# Side-chain preferences of a minibinder designed against PduO

The target is the bacterial protein PduO, possibly a single domain of it. Its site comprises an exposed strand, neighbouring helices and the N-terminal segment.

Target sequence: MAGRSVPKGYCHEHHQHSGRNALAAARQAADRIGIPMNIAVYDEGANLKAFARMDGALLGSADIAMNKARTAALFGFNTETLYDFVKPGGTSPGFDRTNGGLIVFAGGIPVRDGEGRLIGAVGVSGGAVDQDQAVAQAAVAALA

Starting 63-residue minibinder: MTARELLDQVDEYESGDLSLFKEDDKWYLQVGDDVTEVEEENIYVNEDGNITIEVDDEKIILR

Structure prediction before any mutation:
């Protein structure tokens, strides 16, 4: 028998786990919109740090949320800005097929500290891309 | 994602009302309001690629 119970308030009282705060803020934003989301938080090395799938979120959007966060961490830009590389007439056709597949539409946002250093990224998927972006921004705001 | 990647990198993985999280170098499974400490050796990734936690002789799968 490995497990032991902990007090109910334990999860809400640990202010040093920024990934949990970002997930909570994103869930609240998604609830206000009424669309269940997949929410991913990545670190500065583009590794997964935290993830949440809300009940009812599209299963295929879990991979997309993770790849939005990973893309934002790898390149340091909002994922929708990367479309300029791959659009018709862009400088880098096929860019989005590198790194195992990159996302070039909205919903991935890098997180930076007060000195401009990359400290992580958030990716959200489950609705329209503008809804995904709004939820991702809520998670980023909780990390600042 | 492999079990090594999860245990080395991830602080929280949540699916619905299930949350696997790490705090102070210990792992916990939260089910609704109930939180139980789980041993690292009881956390793995099953053949379908899903995180699996064994608690009190039960398997709980995070999809």
């Amino acid at each position: 028998m490995a497990g032991r119970s902990v007090p109910k308030g334990y999860c809400h009282e640990h202010h040093q786990h920024s990934g949990r705060n970002a997930l909570a803020a994103a869930r609240q934003a998604a609830d206000r919109i009424g669309i269940p989301m997949n929410i991913a938080v990545y670190d500065e090395g583009a590794n997964l740090k935290a993830f949440a799938r809300m009940d009812g979120a599209l299963l295929g959007s879990a991979d997309i949320a993770m790849n939005k966060a990973r893309t934002a961490a790898l390149f340091g830009f909002n994922t929708e800005t990367l479309y300029d590389f791959v659009k018709p007439g862009g400088t880098s056709p096929g860019f989005d097929r590198t790194n195992g597949g990159l996302i070039v539409f909205a919903g991935g946002i890098p997180v930076r500290d007060g000195e401009g250093r990359l400290i992580g990224a958030v990716g959200v998927s489950g609705g329209a891309v503008d809804q995904d972006q709004a939820v991702a921004q809520a998670a980023v705001a909780a990390l600042a | 994602m492999t079990a090594r990647e999860l245990l080395d990198q991830v602080d929280e993985y949540e699916s619905g009302d299930l949350s696997l999280f790490k705090e102070d170098d210990k792992w916990y499974l939260q089910v609704g309001d109930d939180v139980t400490e789980v041993e690292e050796e009881n956390i793995y990734v099953n053949e379908d690629g899903n995180i699996t936690i064994e608690v009190d002789d039960e398997k709980i799968i995070l999809r």

All structures and binding effects described here are computed, and none has been tested experimentally. Each candidate is compared with the parent sequence, meaning the best design so far, and substitutions always refer to the binder.

## The paired strands

Initially, binder residues 11 to 16 form backbone hydrogen bonds with target Lys49, Phe51 and Arg53, while another binder strand pairs with target Arg4 and Val6.

The first candidate, T36Y with R63P, scores below the starting design. Thr36 had rested against target Gly3 and Arg4, and Arg63 had made a backbone hydrogen bond to target Arg53. The candidate has no reliable binding pose, so neither new residue can be assessed.

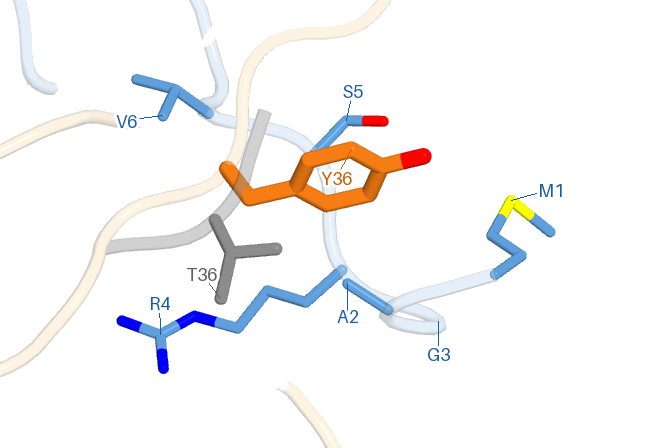
T36Y is shown beside target residues Met1 to Val6, with the old side chain gray, the new one orange and the target blue. Dashes in these pictures mark polar contacts in a single prediction; the description keeps to bonds found in a majority of the models.

Combining V10W, Q30N and D33N is expected to hurt. The binder adopts another pose, in which Trp10 only grazes target Arg53, whereas Val10 lay against target Leu48. Neither asparagine makes a lasting contact. The indole may be too bulky here, although it is not tested alone.

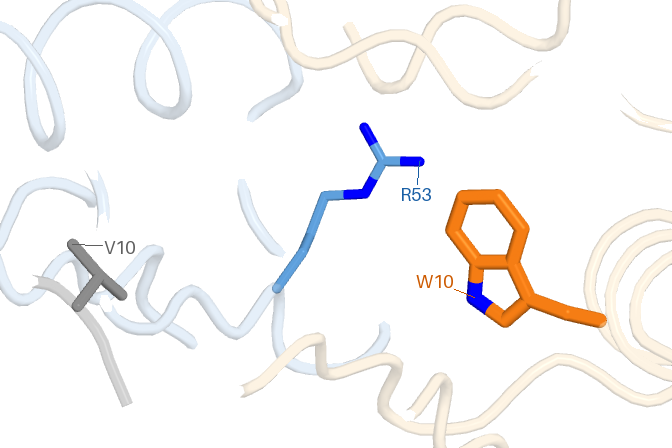
V10W is shown near target Arg53, with the old binder overlaid on the new pose.

With G16N and V35T, the modelled interface deteriorates sharply, leaving no dependable pose. Gly16 had paired with the backbone of target Arg53, and Val35 had both paired with and packed against target Val6. Both strand pairings could therefore be affected.

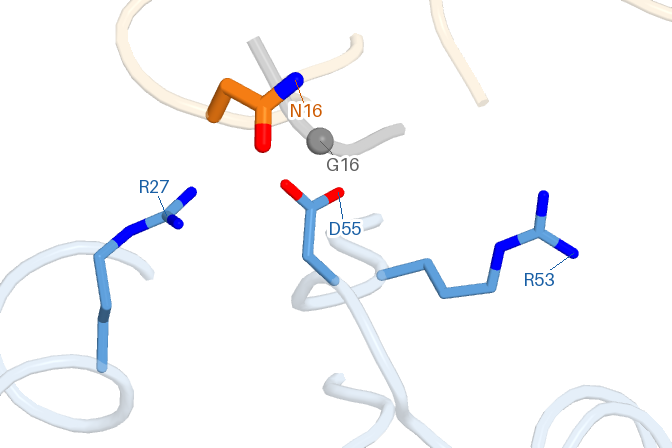
G16N is shown with target Arg27, Arg53 and Asp55.

The candidate carrying E12V, E14W and T36Y ranks far better and becomes the parent sequence. Val12 gives up the glutamate's salt bridge to target Arg20 but adds His17 and Ala50 to its packing against Arg20 and Leu23. Trp14 exchanges a salt bridge to target Arg27 for a broad contact with Leu23, Ala24, Arg27 and Ala52. Both retain their backbone bonds, while Tyr36 now touches target Ser5. Greater nonpolar burial is a plausible explanation, but the three contributions cannot be separated.

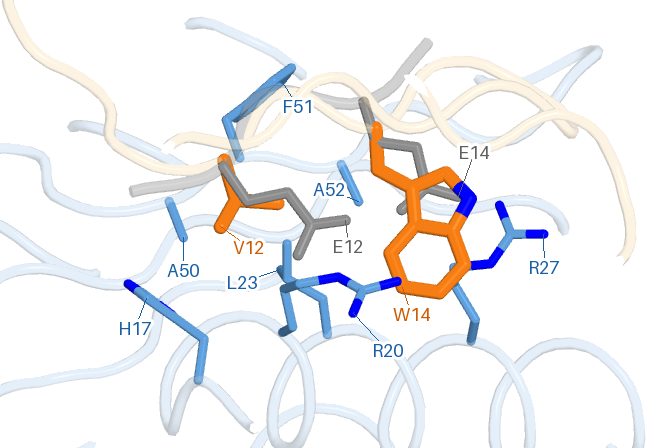
E14W and E12V are shown with target His17, Arg20, Leu23, Arg27 and Ala50 to Ala52.

## Side chains along the target strand

Together, D11S, K22P and D24N score far below the new parent sequence. The pose changes: Ser11 bonds to target Arg53 in place of Asp11's backbone pairing with Lys49, and Pro22 now meets Lys49. Asn24 has no persistent partner. Proline lacks a backbone NH and may disrupt the binder's second strand.

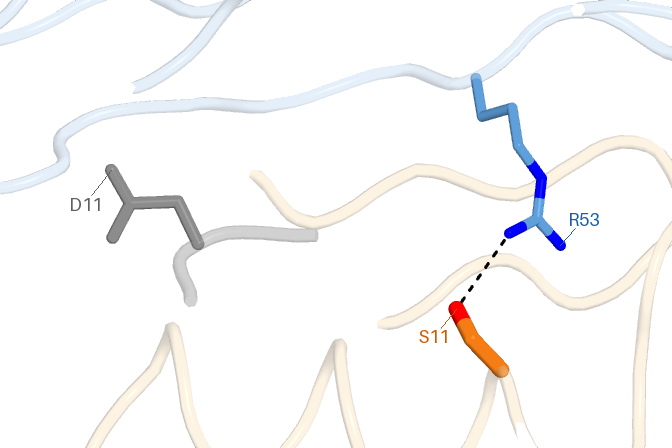
D11S is shown near target Arg53, with the old binder superimposed on the new pose.

A candidate with Q9N, V12I and E39G ranks worse. Asn9 gains contacts with target Asn47 and Lys49, and position 39 remains uninvolved. The larger Ile12 keeps most of valine's partners but loses target His17, and binder Phe21 and Gln30 both release target Arg20, suggesting a poorer local fit.

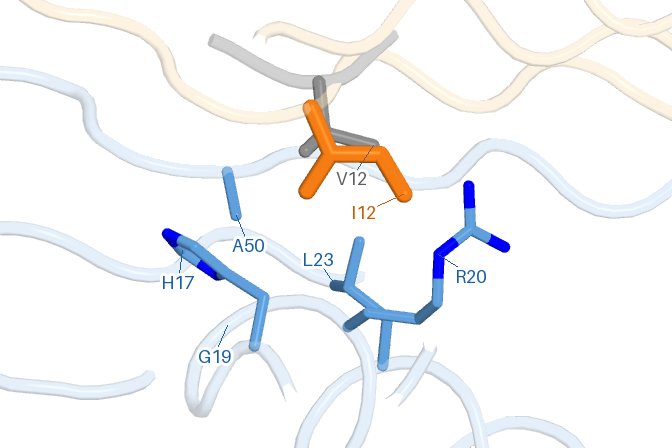
V12I is shown with target His17, Gly19, Arg20, Leu23 and Ala50.

The pair V10F and W14A is expected to hurt considerably, and no convincing pose emerges. Val10 had covered target Leu48 to Ala50, and alanine is too short to span the surface that Trp14 occupied. Either substitution could be responsible.

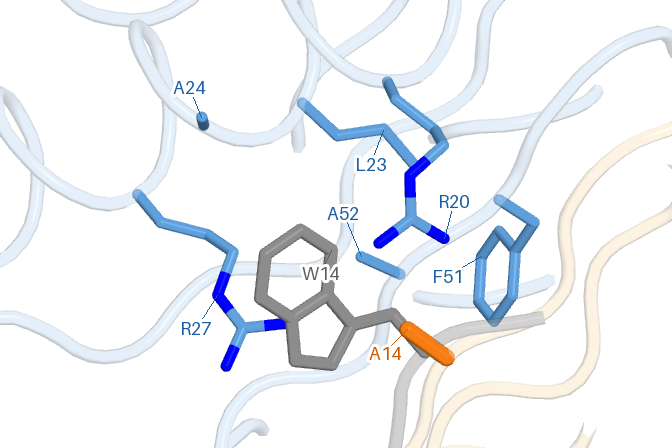
W14A is shown with target Arg20, Leu23, Ala24, Arg27, Phe51 and Ala52.

On its own, V12M scores below the parent sequence. Methionine preserves the backbone bond to target Phe51 and still touches Arg20 and Leu23, but misses His17 and Ala50. Compact, β-branched valine appears to suit this space better than a long, flexible chain.

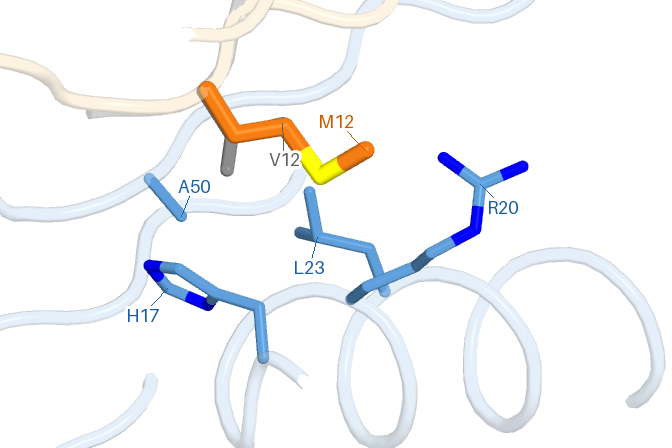
V12M is shown with target His17, Arg20, Leu23 and Ala50.

## The binder helix and the interface margins

The modelled interface improves with L6M and D56Q, and both are carried forward. Leu6 only brushed target Leu48 and Met66, whereas Met6 settles against both and against Phe51, probably helped by its reach and flexibility. Gln56 packs against target Met1, where aspartate had only faint contact with Ala2 and Gly3. Either gain may account for the result.

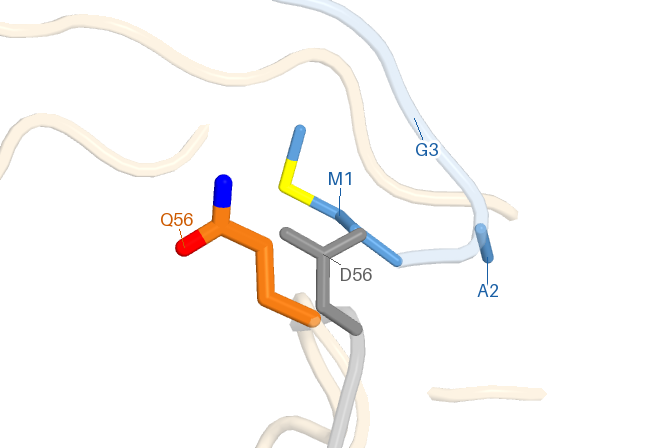
D56Q is shown with target Met1, Ala2 and Gly3.

Introducing Y28R and N42S leaves the ranking essentially unchanged, so the parent sequence stays. The two positions lose their respective contacts with target Val6 and Ala2, the pose shifts, and backbone bonds to target Arg4 and Val6 disappear. This margin seems to tolerate rearrangement.

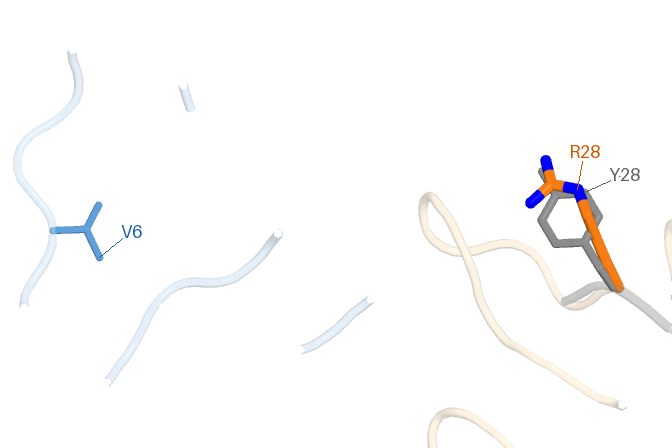
Y28R is shown with target Val6.

G16D combined with D33Q ranks far worse. Asp16 keeps glycine's backbone bonds to target Arg27 and Arg53 but places a negative charge beside target Asp55, while Gln33 loses aspartate's contact with target Lys8. Repulsion may contribute, though the earlier candidate with neutral Asn16 also fared badly, so any side chain here could be costly.

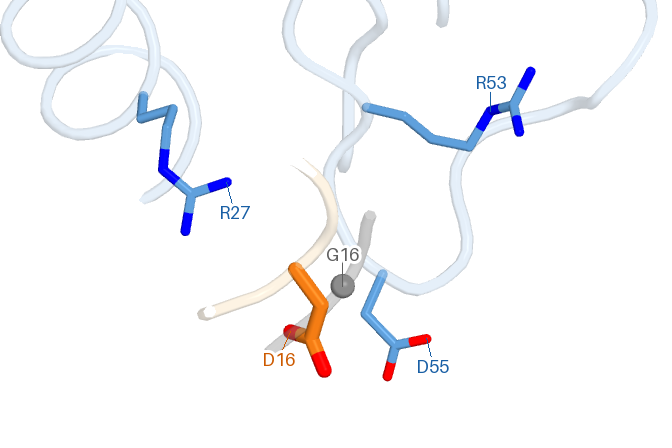
G16D is shown with target Arg27, Arg53 and Asp55.

E37V alone scores about level with the parent sequence and is not retained. Valine forfeits the salt bridge to target Arg4 and a backbone bond to Gly3, yet still pairs with the Arg4 backbone. The salt bridge therefore appears dispensable.

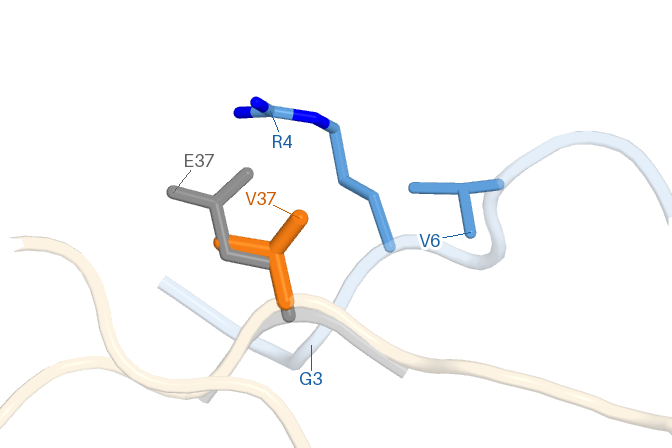
E37V is shown with target Gly3, Arg4 and Val6.

## The central strand and its neighbouring residues

With V12L and V55A, the candidate scores far below the parent sequence. Position 55 makes no regular contact before or after, but Leu12 loses all of valine's, including the backbone bond to target Phe51. The binder shifts, and its Met6 leaves target Leu48 and Phe51. Leucine's different branching may fit poorly, although Ala55 could also affect the binder's fold.

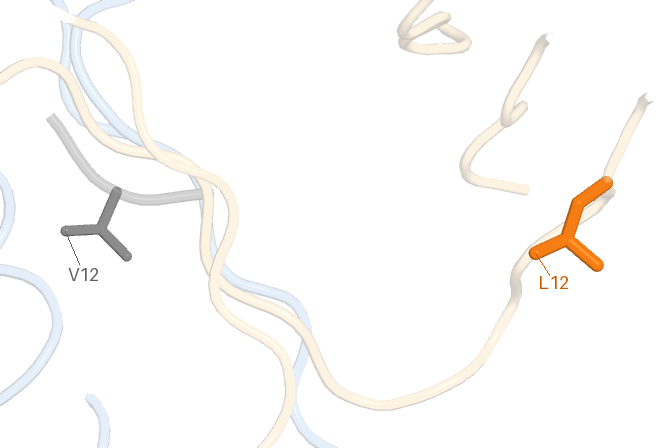
V12L is shown with the old binder overlaid on the new pose and no target residue near enough to draw.

E23V with D33S is expected neither to help nor to hurt, and is not adopted. Val23 trades a hydrogen bond to target Tyr10 for packing against His15, and Ser33 keeps only a trace of the contact with target Lys8. Neither original contact seems essential.

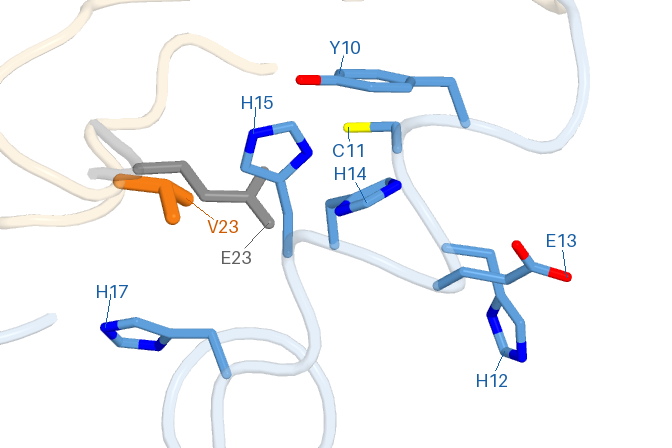
E23V is shown with target Tyr10 to His15 and His17.

The single substitution V10D causes the modelled interface to deteriorate greatly. Aspartate loses valine's packing against target Leu48 and Lys49, and the displaced binder also loses its Met6 contacts with Leu48 and Phe51. Burying a carboxylate against leucine is unfavourable, which probably explains the shift.

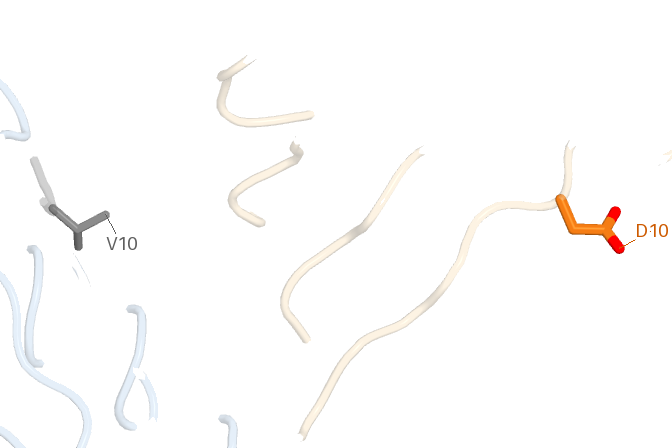
V10D is shown with the old binder superimposed on the new pose and no target residue within drawing range.

A candidate pairing V10I with W14T ranks far worse. Ile10 keeps the same partners as valine. Thr14 retains the backbone bonds but packs only against target Ala52, leaving Leu23, Ala24 and Arg27 uncovered. Its short reach is the likelier cause, though the substitutions are not separated.

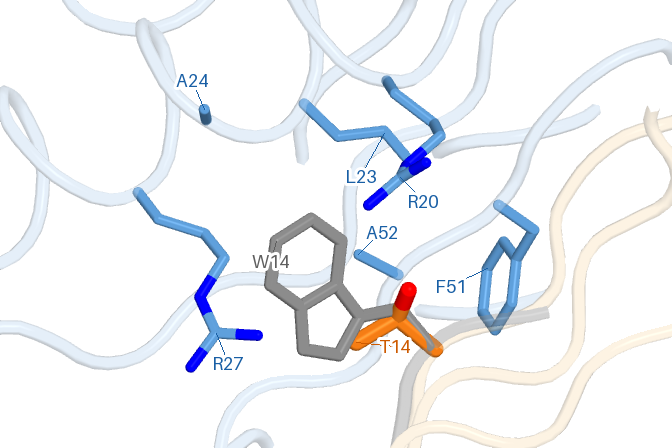
W14T is shown with target Arg20, Leu23, Ala24, Arg27, Phe51 and Ala52.

D11Y by itself is expected to hurt substantially. Tyrosine keeps the backbone pairing with target Lys49 and adds contacts with Gly19, but cannot form aspartate's salt bridge to Lys49. That bridge is absent from some well-ranked models, so the contacts do not fully explain the drop.

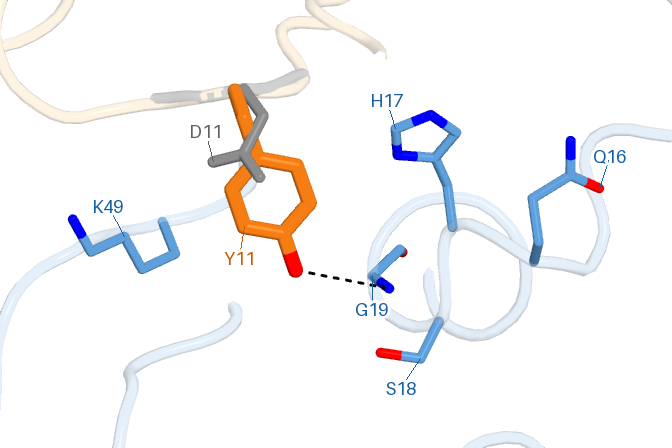
D11Y is shown with target Gln16 to Gly19 and Lys49.

W14E, which restores the starting residue, scores above the parent sequence and is kept. Glutamate loses tryptophan's contact with target Ala24 but still packs against Leu23 and Ala52, and it re-forms the salt bridge to Arg27. The earlier large gain thus probably came from E12V, T36Y or both. Position 14 seems to need enough length to reach Arg27, with a complementary charge preferred to an aromatic ring.

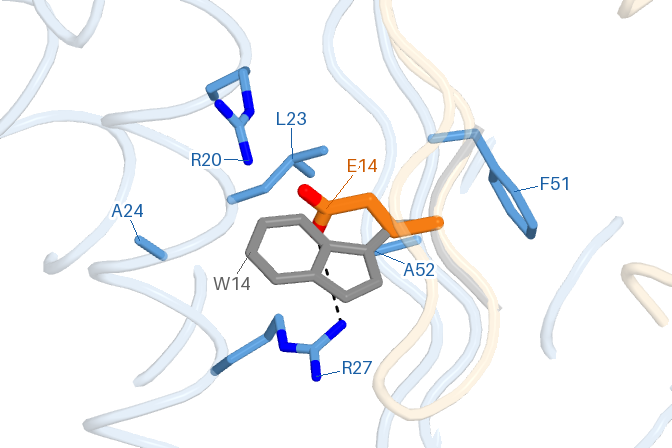
W14E is shown with target Arg20, Leu23, Ala24, Arg27, Phe51 and Ala52.

## What the predictions favour

The best design carries L6M, E12V, T36Y and D56Q. It ranks far better than the starting design, and its interface is predicted with confidence.

Final sequence: MTAREMLDQVDVYESGDLSLFKEDDKWYLQVGDDVYEVEEENIYVNEDGNITIEVQDEKIILR

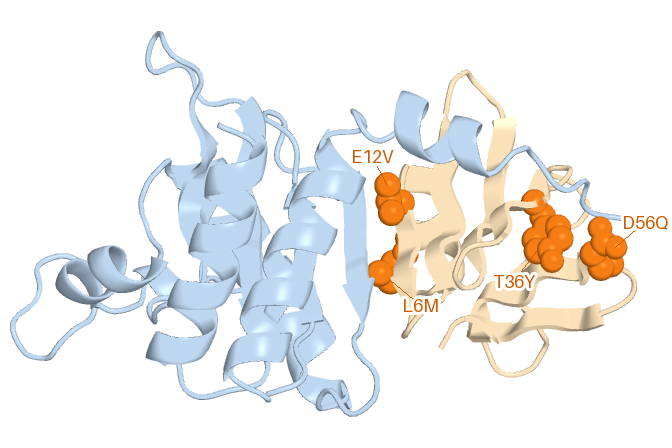
The final complex is shown with the target pale blue, the binder pale orange and side chains that differ from the start as orange spheres.

The predictions favour a binder strand paired with target Lys49, Phe51 and Arg53, with side chains closely matched to the surface alongside. These are a small hydrophobe at position 10 against target Leu48, aspartate at 11 beside Lys49, valine at 12 between Leu23 and Ala50, glutamate at 14 facing Arg27, and glycine at 16 near Asp55. Binder Met6 extends the nonpolar contact across target Leu48, Phe51 and Met66. Tyr36 and Gln56 meet the target's N-terminal segment, although their individual value is unresolved, and peripheral positions 23, 28, 33, 37 and 42 appear tolerant.

The models argue most directly against aspartate at position 10, tyrosine at 11 and methionine at 12. Combined substitutions also suggest avoiding aromatic rings at 10, other residues larger than valine at 12, short side chains at 14 and replacement of Gly16.